# Side-chain swaps in a minibinder against ribosome-binding factor A

The site on ribosome-binding factor A from Zetaproteobacteria mixes hydrophobic side chains with charged and polar ones across helices, strands and loops. A binder must cover nonpolar surface without stranding polar groups away from water. The starting design is a three-helix minibinder of 89 residues.

Target sequence: MRNMSATQQRFLTDVQRLLSTLLIRDVADPRFSGVSITRVERSGRQVMTVWVYRGGDCDEQACMQALEKMTPHFEHELRRALPKYRLPKLKLRWDKNFEKSGDVLQMLRDLERP

Starting binder: SRDAREYRRVVREIREAYERQLREIERRANEAGEDKRAILALFRVQVRHLVERLKQARRDGDPDEARRILRELDRLFERFVREYIEAAQ

Backbone model:
Amino acid sequence: MRNMSATQQRFLTDVQRLLSTLLIRDVADPRFSGVSITRVERSGRQVMTVWVYRGGDCDEQACMQALEKMTPHFEHELRRALPKYRLPKLKLRWDKNFEKSGDVLQMLRDLERP
Amino acid sequence: SRDAREYRRVVREIREAYERQLREIERRANEAGEDKRAILALFRVQVRHLVERLKQARRDGDPDEARRILRELDRLFERFVREYIEAAQ
């Protein structure tokens, strides 16, 4: 596990919040309906990885290509919202491990059992 | 043991609260004309982190941690609605 400063942790949290808002408000393409940002991490000095997931029967490749075309818009909006930070480049990845995490309701039901 | 029964009681409270929260988020997203699938997916992501802690609390036999998680779920819900539903308006 890597140690991060409180400032860096807050920055990543802010980025995740802002990008999630942008996905909800600004991206009208129906291929993005149900897409969520599952986590944001700094993956290099100049690179930030944004992990995304959409449930259901979807074309992962087409969704990713469309989201990647939106990257300049996301970067523009992040720079506007967080001007005091030097923004790393965004790299989008599909969160395959999130798909395995299962349904929260089912996990809670399982934990209720003896 | 009494700790295990208390833990399970708290988990039931957590599940019932989460179910109410999902219905309320769906209702508010519909009223606001927002993409409810995206909003619900995001809320599930945030709650998932609390559920991982709840699994650890079961292994530790710690119903007090489960109660802390229940309180955190309530605060998470209030913050989530403010940040992602009300702010969208």

All structures and binding effects described here are computed, not measured. Each step makes one swap in the current lead, initially the starting binder, and is compared with that lead.

## A to G at position 88

Binder A88, in helix 3, has no stable contact with the target. With glycine there, predicted binding is about the same, and the swap is dropped. G88 only grazes target R25.

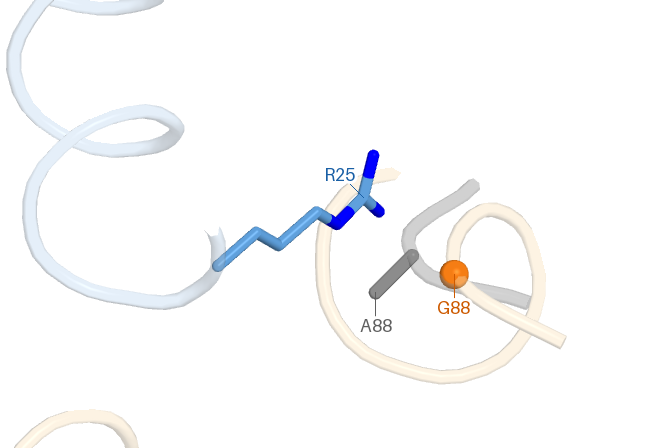
A to G at position 88 near target R25, with the old side chain gray, the new one orange and target residues blue. Dashes in these pictures mark polar contacts in a single prediction; only those that persist from model to model count as bonds in the text.

## E to L at position 34

In a binder loop, E34 makes no lasting target contact. The leucine variant is predicted to bind more tightly and becomes the current lead. L34 rests against target I24 and R25, while binder D35 gains contact with target V27 and binder Y84 with target I24. Leucine probably covers nonpolar surface that suits a carboxylate poorly.

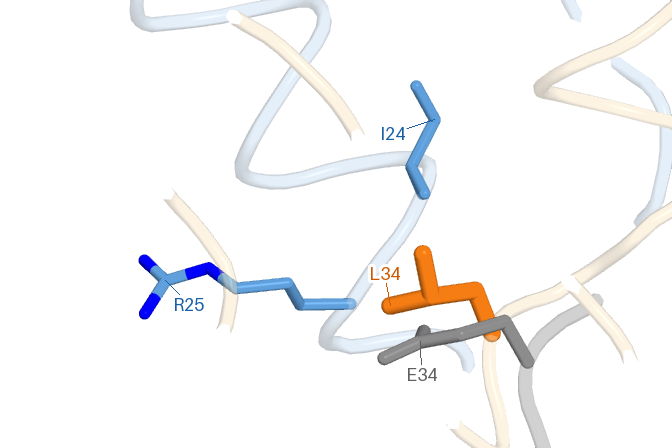
E to L at position 34, with target I24 and R25.

## Y to E at position 84

Y84, in binder helix 3, lies against target R17 and I24. With glutamate, the design is predicted to bind more weakly, so tyrosine stays. E84 forms a salt bridge with target R17 and a hydrogen bond to T21 but leaves I24, and binder D35 loses target V27. The polar links apparently cannot replace the ring's packing.

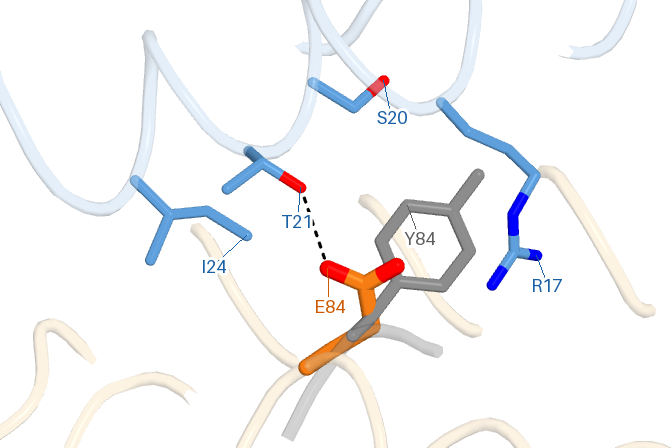
Y to E at position 84, with target R17, S20, T21 and I24.

## K to W at position 55

Binder K55, in helix 2, touches target L111. Tryptophan leaves predicted binding essentially unchanged and is not kept. It reaches target M107, D110 and L111, but binder Y18 loses target L108, and binder R58 loses hydrogen bonds to the target backbone at D110 and L111. Gains and losses may cancel.

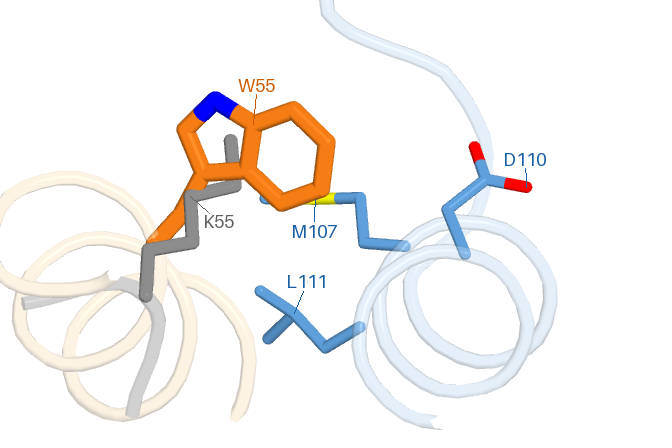
K to W at position 55, with target M107, D110 and L111.

## V to I at position 45

V45, in binder helix 2, sits against target T38 and F98. The isoleucine variant is predicted to bind about as tightly, and valine remains. The extra carbon finds no new partner.

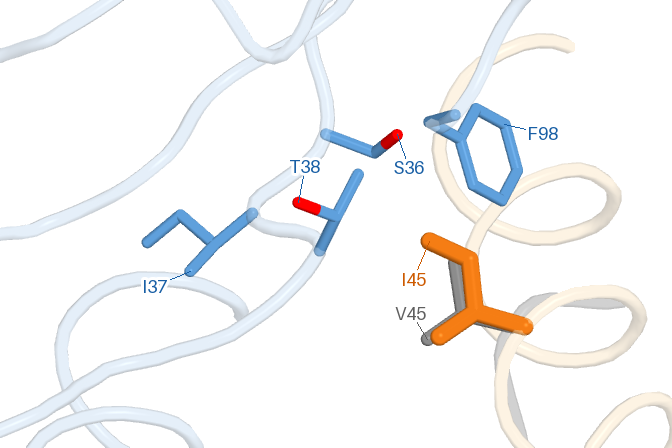
V to I at position 45, with target T38 and F98.

## D to N at position 35

Binder loop residue D35 touches target I24 and V27, shares a backbone hydrogen bond with I24, and hydrogen-bonds to S33 and the G34 backbone. Asparagine makes no clear difference to predicted binding, so the current lead stands. N35 keeps only the I24 and V27 interactions, suggesting that the other bonds add little.

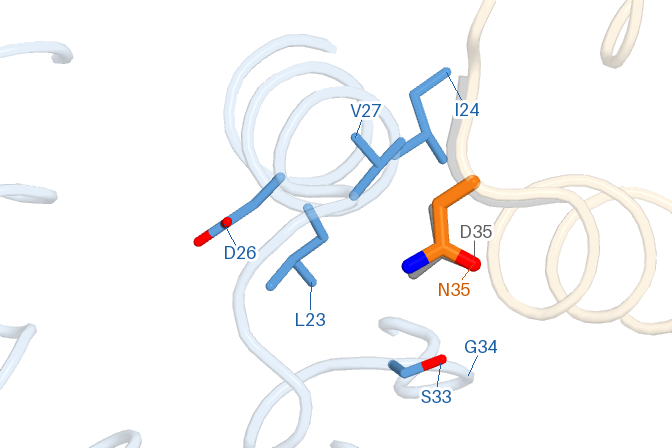
D to N at position 35, with target I24, V27, S33 and G34.

## L to A at position 42

From binder helix 2, L42 contacts target S20. Modelled binding holds steady with alanine, which is not adopted. A42 just brushes target S36, while binder Y84 picks up target S20, perhaps compensating.

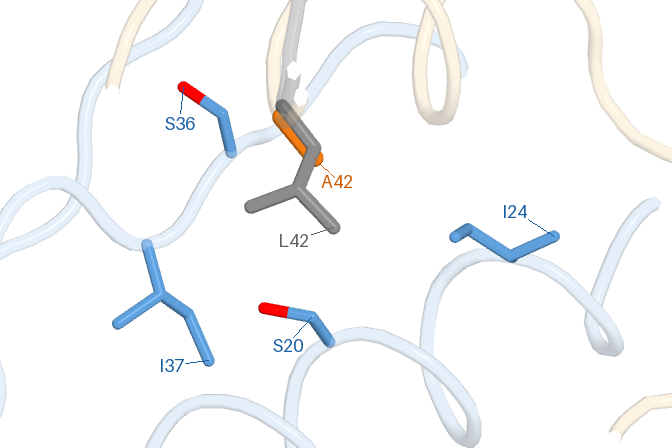
L to A at position 42, with target S20 and S36.

## V to I at position 11

V11, in binder helix 1, meets target L108, L111 and E112. Predicted affinity is similar with isoleucine, and valine stays. I11 retains target L111 and E112, while binder R15 and L54 lose packing against E112 and L111, respectively. Added bulk seems to offer nothing here.

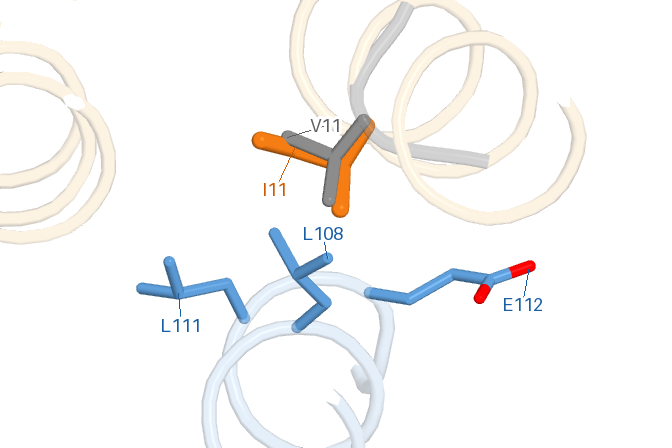
V to I at position 11, with target L108, L111 and E112.

## L to S at position 22

Binder L22, in helix 1, leans on target L105. The serine variant is predicted to bind comparably and is set aside. S22 has no persistent target contact, and binder D35 loses target V27, so both lost contacts appear dispensable.

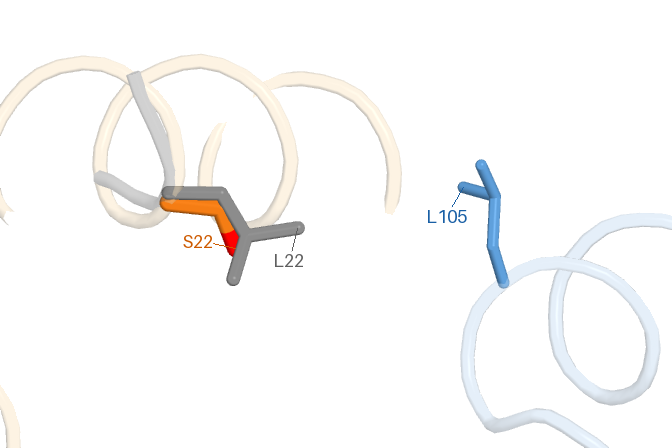
L to S at position 22, with target L105.

## I to A at position 39

I39, in binder helix 2, contacts target I24. With alanine, the design is predicted to bind more tightly, and the swap is carried forward. A39 still touches I24, and binder Y84 gains target S20. A smaller side chain may let the binder settle more comfortably, though the contacts do not establish this.

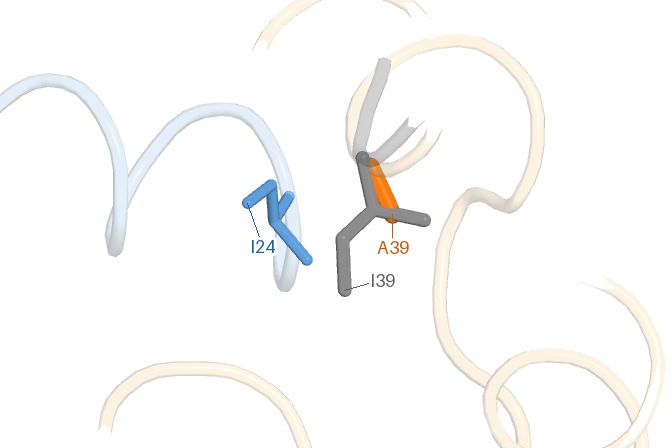
I to A at position 39, with target I24.

## L to V at position 34

Binder L34 covers target I24 and R25 from the loop. Shortening it to valine gives a design predicted to bind more weakly, so leucine is retained. V34 reaches only I24, which binder A39 no longer touches, although binder E83 gains a backbone hydrogen bond to target R25. Leucine's longer nonpolar reach probably matters.

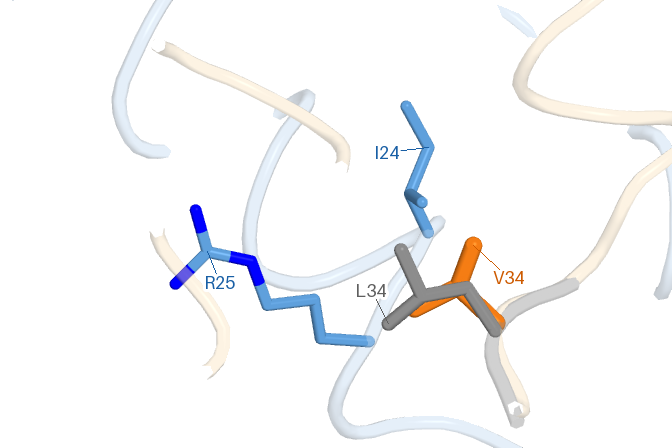
L to V at position 34, with target I24 and R25.

## E to F at position 83

E83, in binder helix 3, only skims target R17. The phenylalanine variant is predicted to bind more weakly and is discarded. F83 lies against R17, so added contact alone is no advantage. This position may prefer a polar side chain.

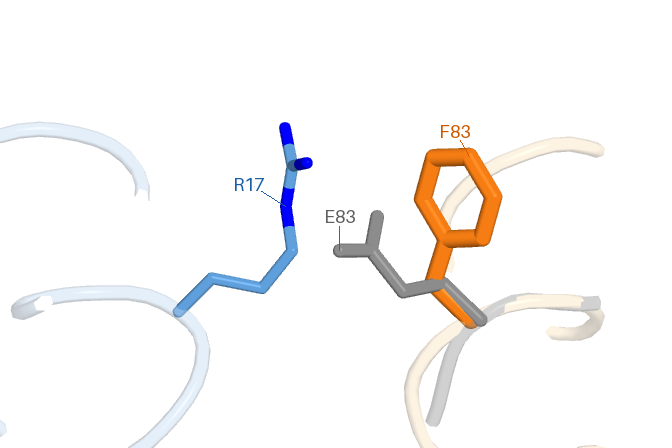
E to F at position 83, with target R17.

## R to M at position 15

Binder R15, in helix 1, touches target L108 and E112 and forms a salt bridge with the latter. Predicted binding is little changed by methionine, and arginine stays. M15 contacts target L108 and R109 without the bridge, which therefore seems inessential. Binder A87 gains a backbone hydrogen bond to target R25, while binder Y18 and Y84 lose target L108 and S20, respectively.

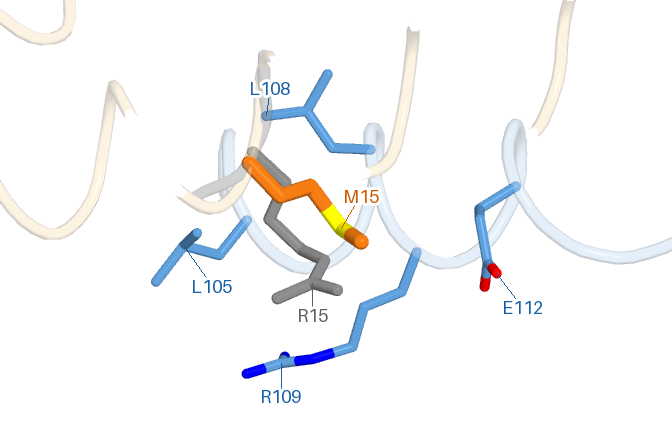
R to M at position 15, with target L108, R109 and E112.

## A to L at position 41

A41, in binder helix 2, makes only glancing contact with target G34 and S36. With leucine, the design is predicted to bind far more tightly and becomes the current lead. L41 nestles against target strand residues S36 and Y53 and helix residue F98. Binder A38 gains contact with target G34 and a backbone hydrogen bond to S36, although binder V51 loses target L108. Leucine likely fills space that alanine leaves open, shielding the aromatic rings from water.

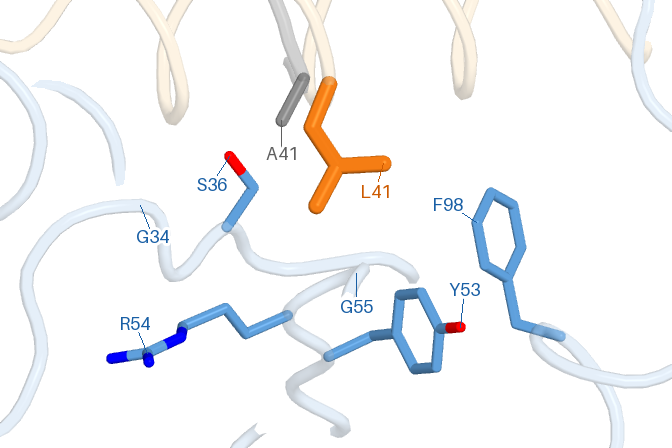
A to L at position 41, with target G34, S36, Y53 and F98.

## D to N at position 35, with A39 and L41 present

Binder D35 now touches target I24 and hydrogen-bonds to the backbones of I24 and G34. The asparagine variant is again predicted to bind about equally well, and aspartate remains. N35 preserves the I24 interactions and trades target G34 for S33, apparently an even exchange.

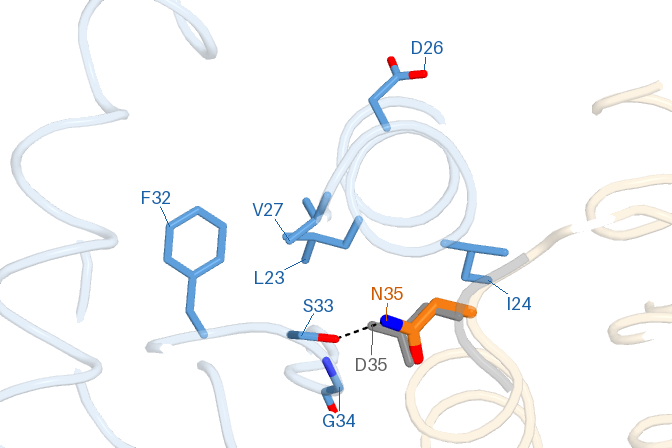
D to N at position 35, with target I24, S33 and G34.

## Y to I at position 7

Y7, in binder helix 1, scarcely reaches target L111. Isoleucine has no evident effect on predicted binding and is not kept. I7 lacks a stable target contact, consistent with a peripheral position. Binder V51 regains target L108, while binder R58 loses its bond to the target D110 backbone.

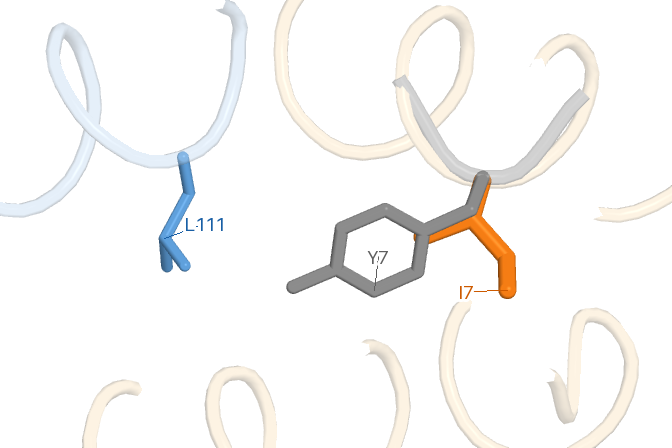
Y to I at position 7, with target L111.

## E to Q at position 83

Binder E83 lies at the edge of contact with target R17 and T21. Expected affinity stays level with glutamine, leaving the current lead in place. Q83 makes the same faint contacts, and binder L42 loses target S20. The negative charge seems unimportant here.

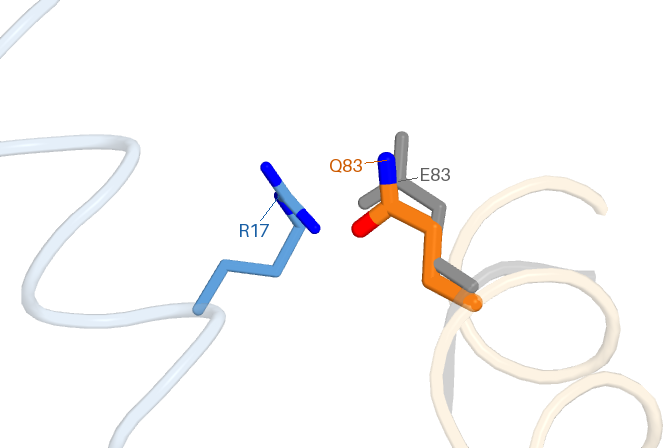
E to Q at position 83, with target R17.

## L to M at position 41

Binder L41 sits among target S36, Y53 and F98. Methionine yields a design predicted to bind more weakly, so leucine stays. M41 has the same partners, leaving the loss unexplained by contacts. Its flexible, unbranched chain may fit less snugly or cost more to immobilize.

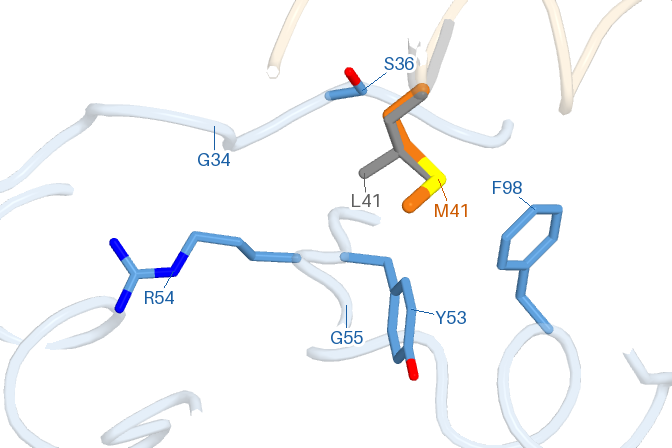
L to M at position 41, with target S36, Y53 and F98.

## D to I at position 35

In the binder loop, D35 contacts target I24 and bonds to the I24 and G34 backbones. The isoleucine variant is predicted to bind more weakly and is rejected. I35 keeps the I24 interactions and adds target V27, but the G34 bond disappears and binder A39 loses target I24. Asparagine gives up that same bond without penalty, so a likelier cause is that a branched, nonpolar side chain fits this loop poorly.

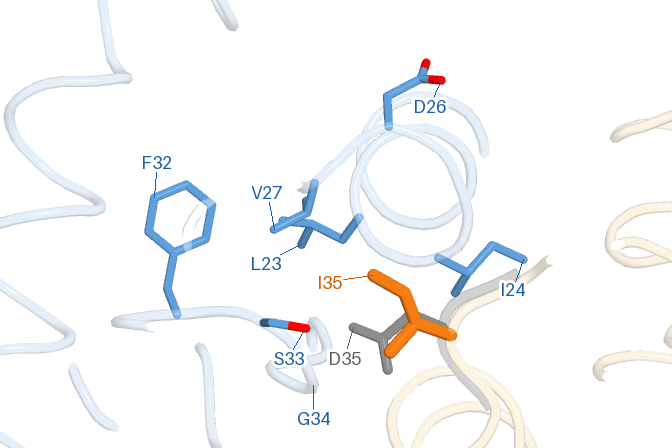
D to I at position 35, with target I24, V27 and G34.

## The design combining L34, A39 and L41

The best design carries E to L at position 34, I to A at position 39 and A to L at position 41. It is predicted to bind far more tightly than the start, with a confidently modelled interface.

Final binder: SRDAREYRRVVREIREAYERQLREIERRANEAGLDKRAALLLFRVQVRHLVERLKQARRDGDPDEARRILRELDRLFERFVREYIEAAQ

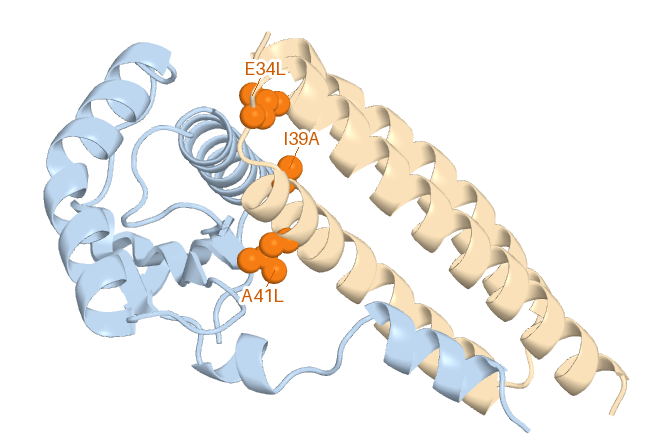
The final complex, with the target pale blue, the binder pale orange and side chains that differ from the start as orange spheres.

The predictions favor nonpolar side chains sized to two target patches. At target I24 and R25, they favor leucine at binder position 34, supported around I24 by a small alanine at 39, tyrosine at 84 and a short polar aspartate or asparagine at 35. At target S36, Y53 and F98, they favor leucine at binder position 41, the largest single gain. Binder V11, I14, Y18, V51 and L54 cover the target helix from V104 to L111, while binder R48 and R58 supply hydrogen bonds; none of the swaps tried along that helix improves predicted binding.

In the binder, the predictions argue against glutamate or valine at 34, isoleucine at 35 or 39, alanine or methionine at 41, phenylalanine at 83 and glutamate at 84.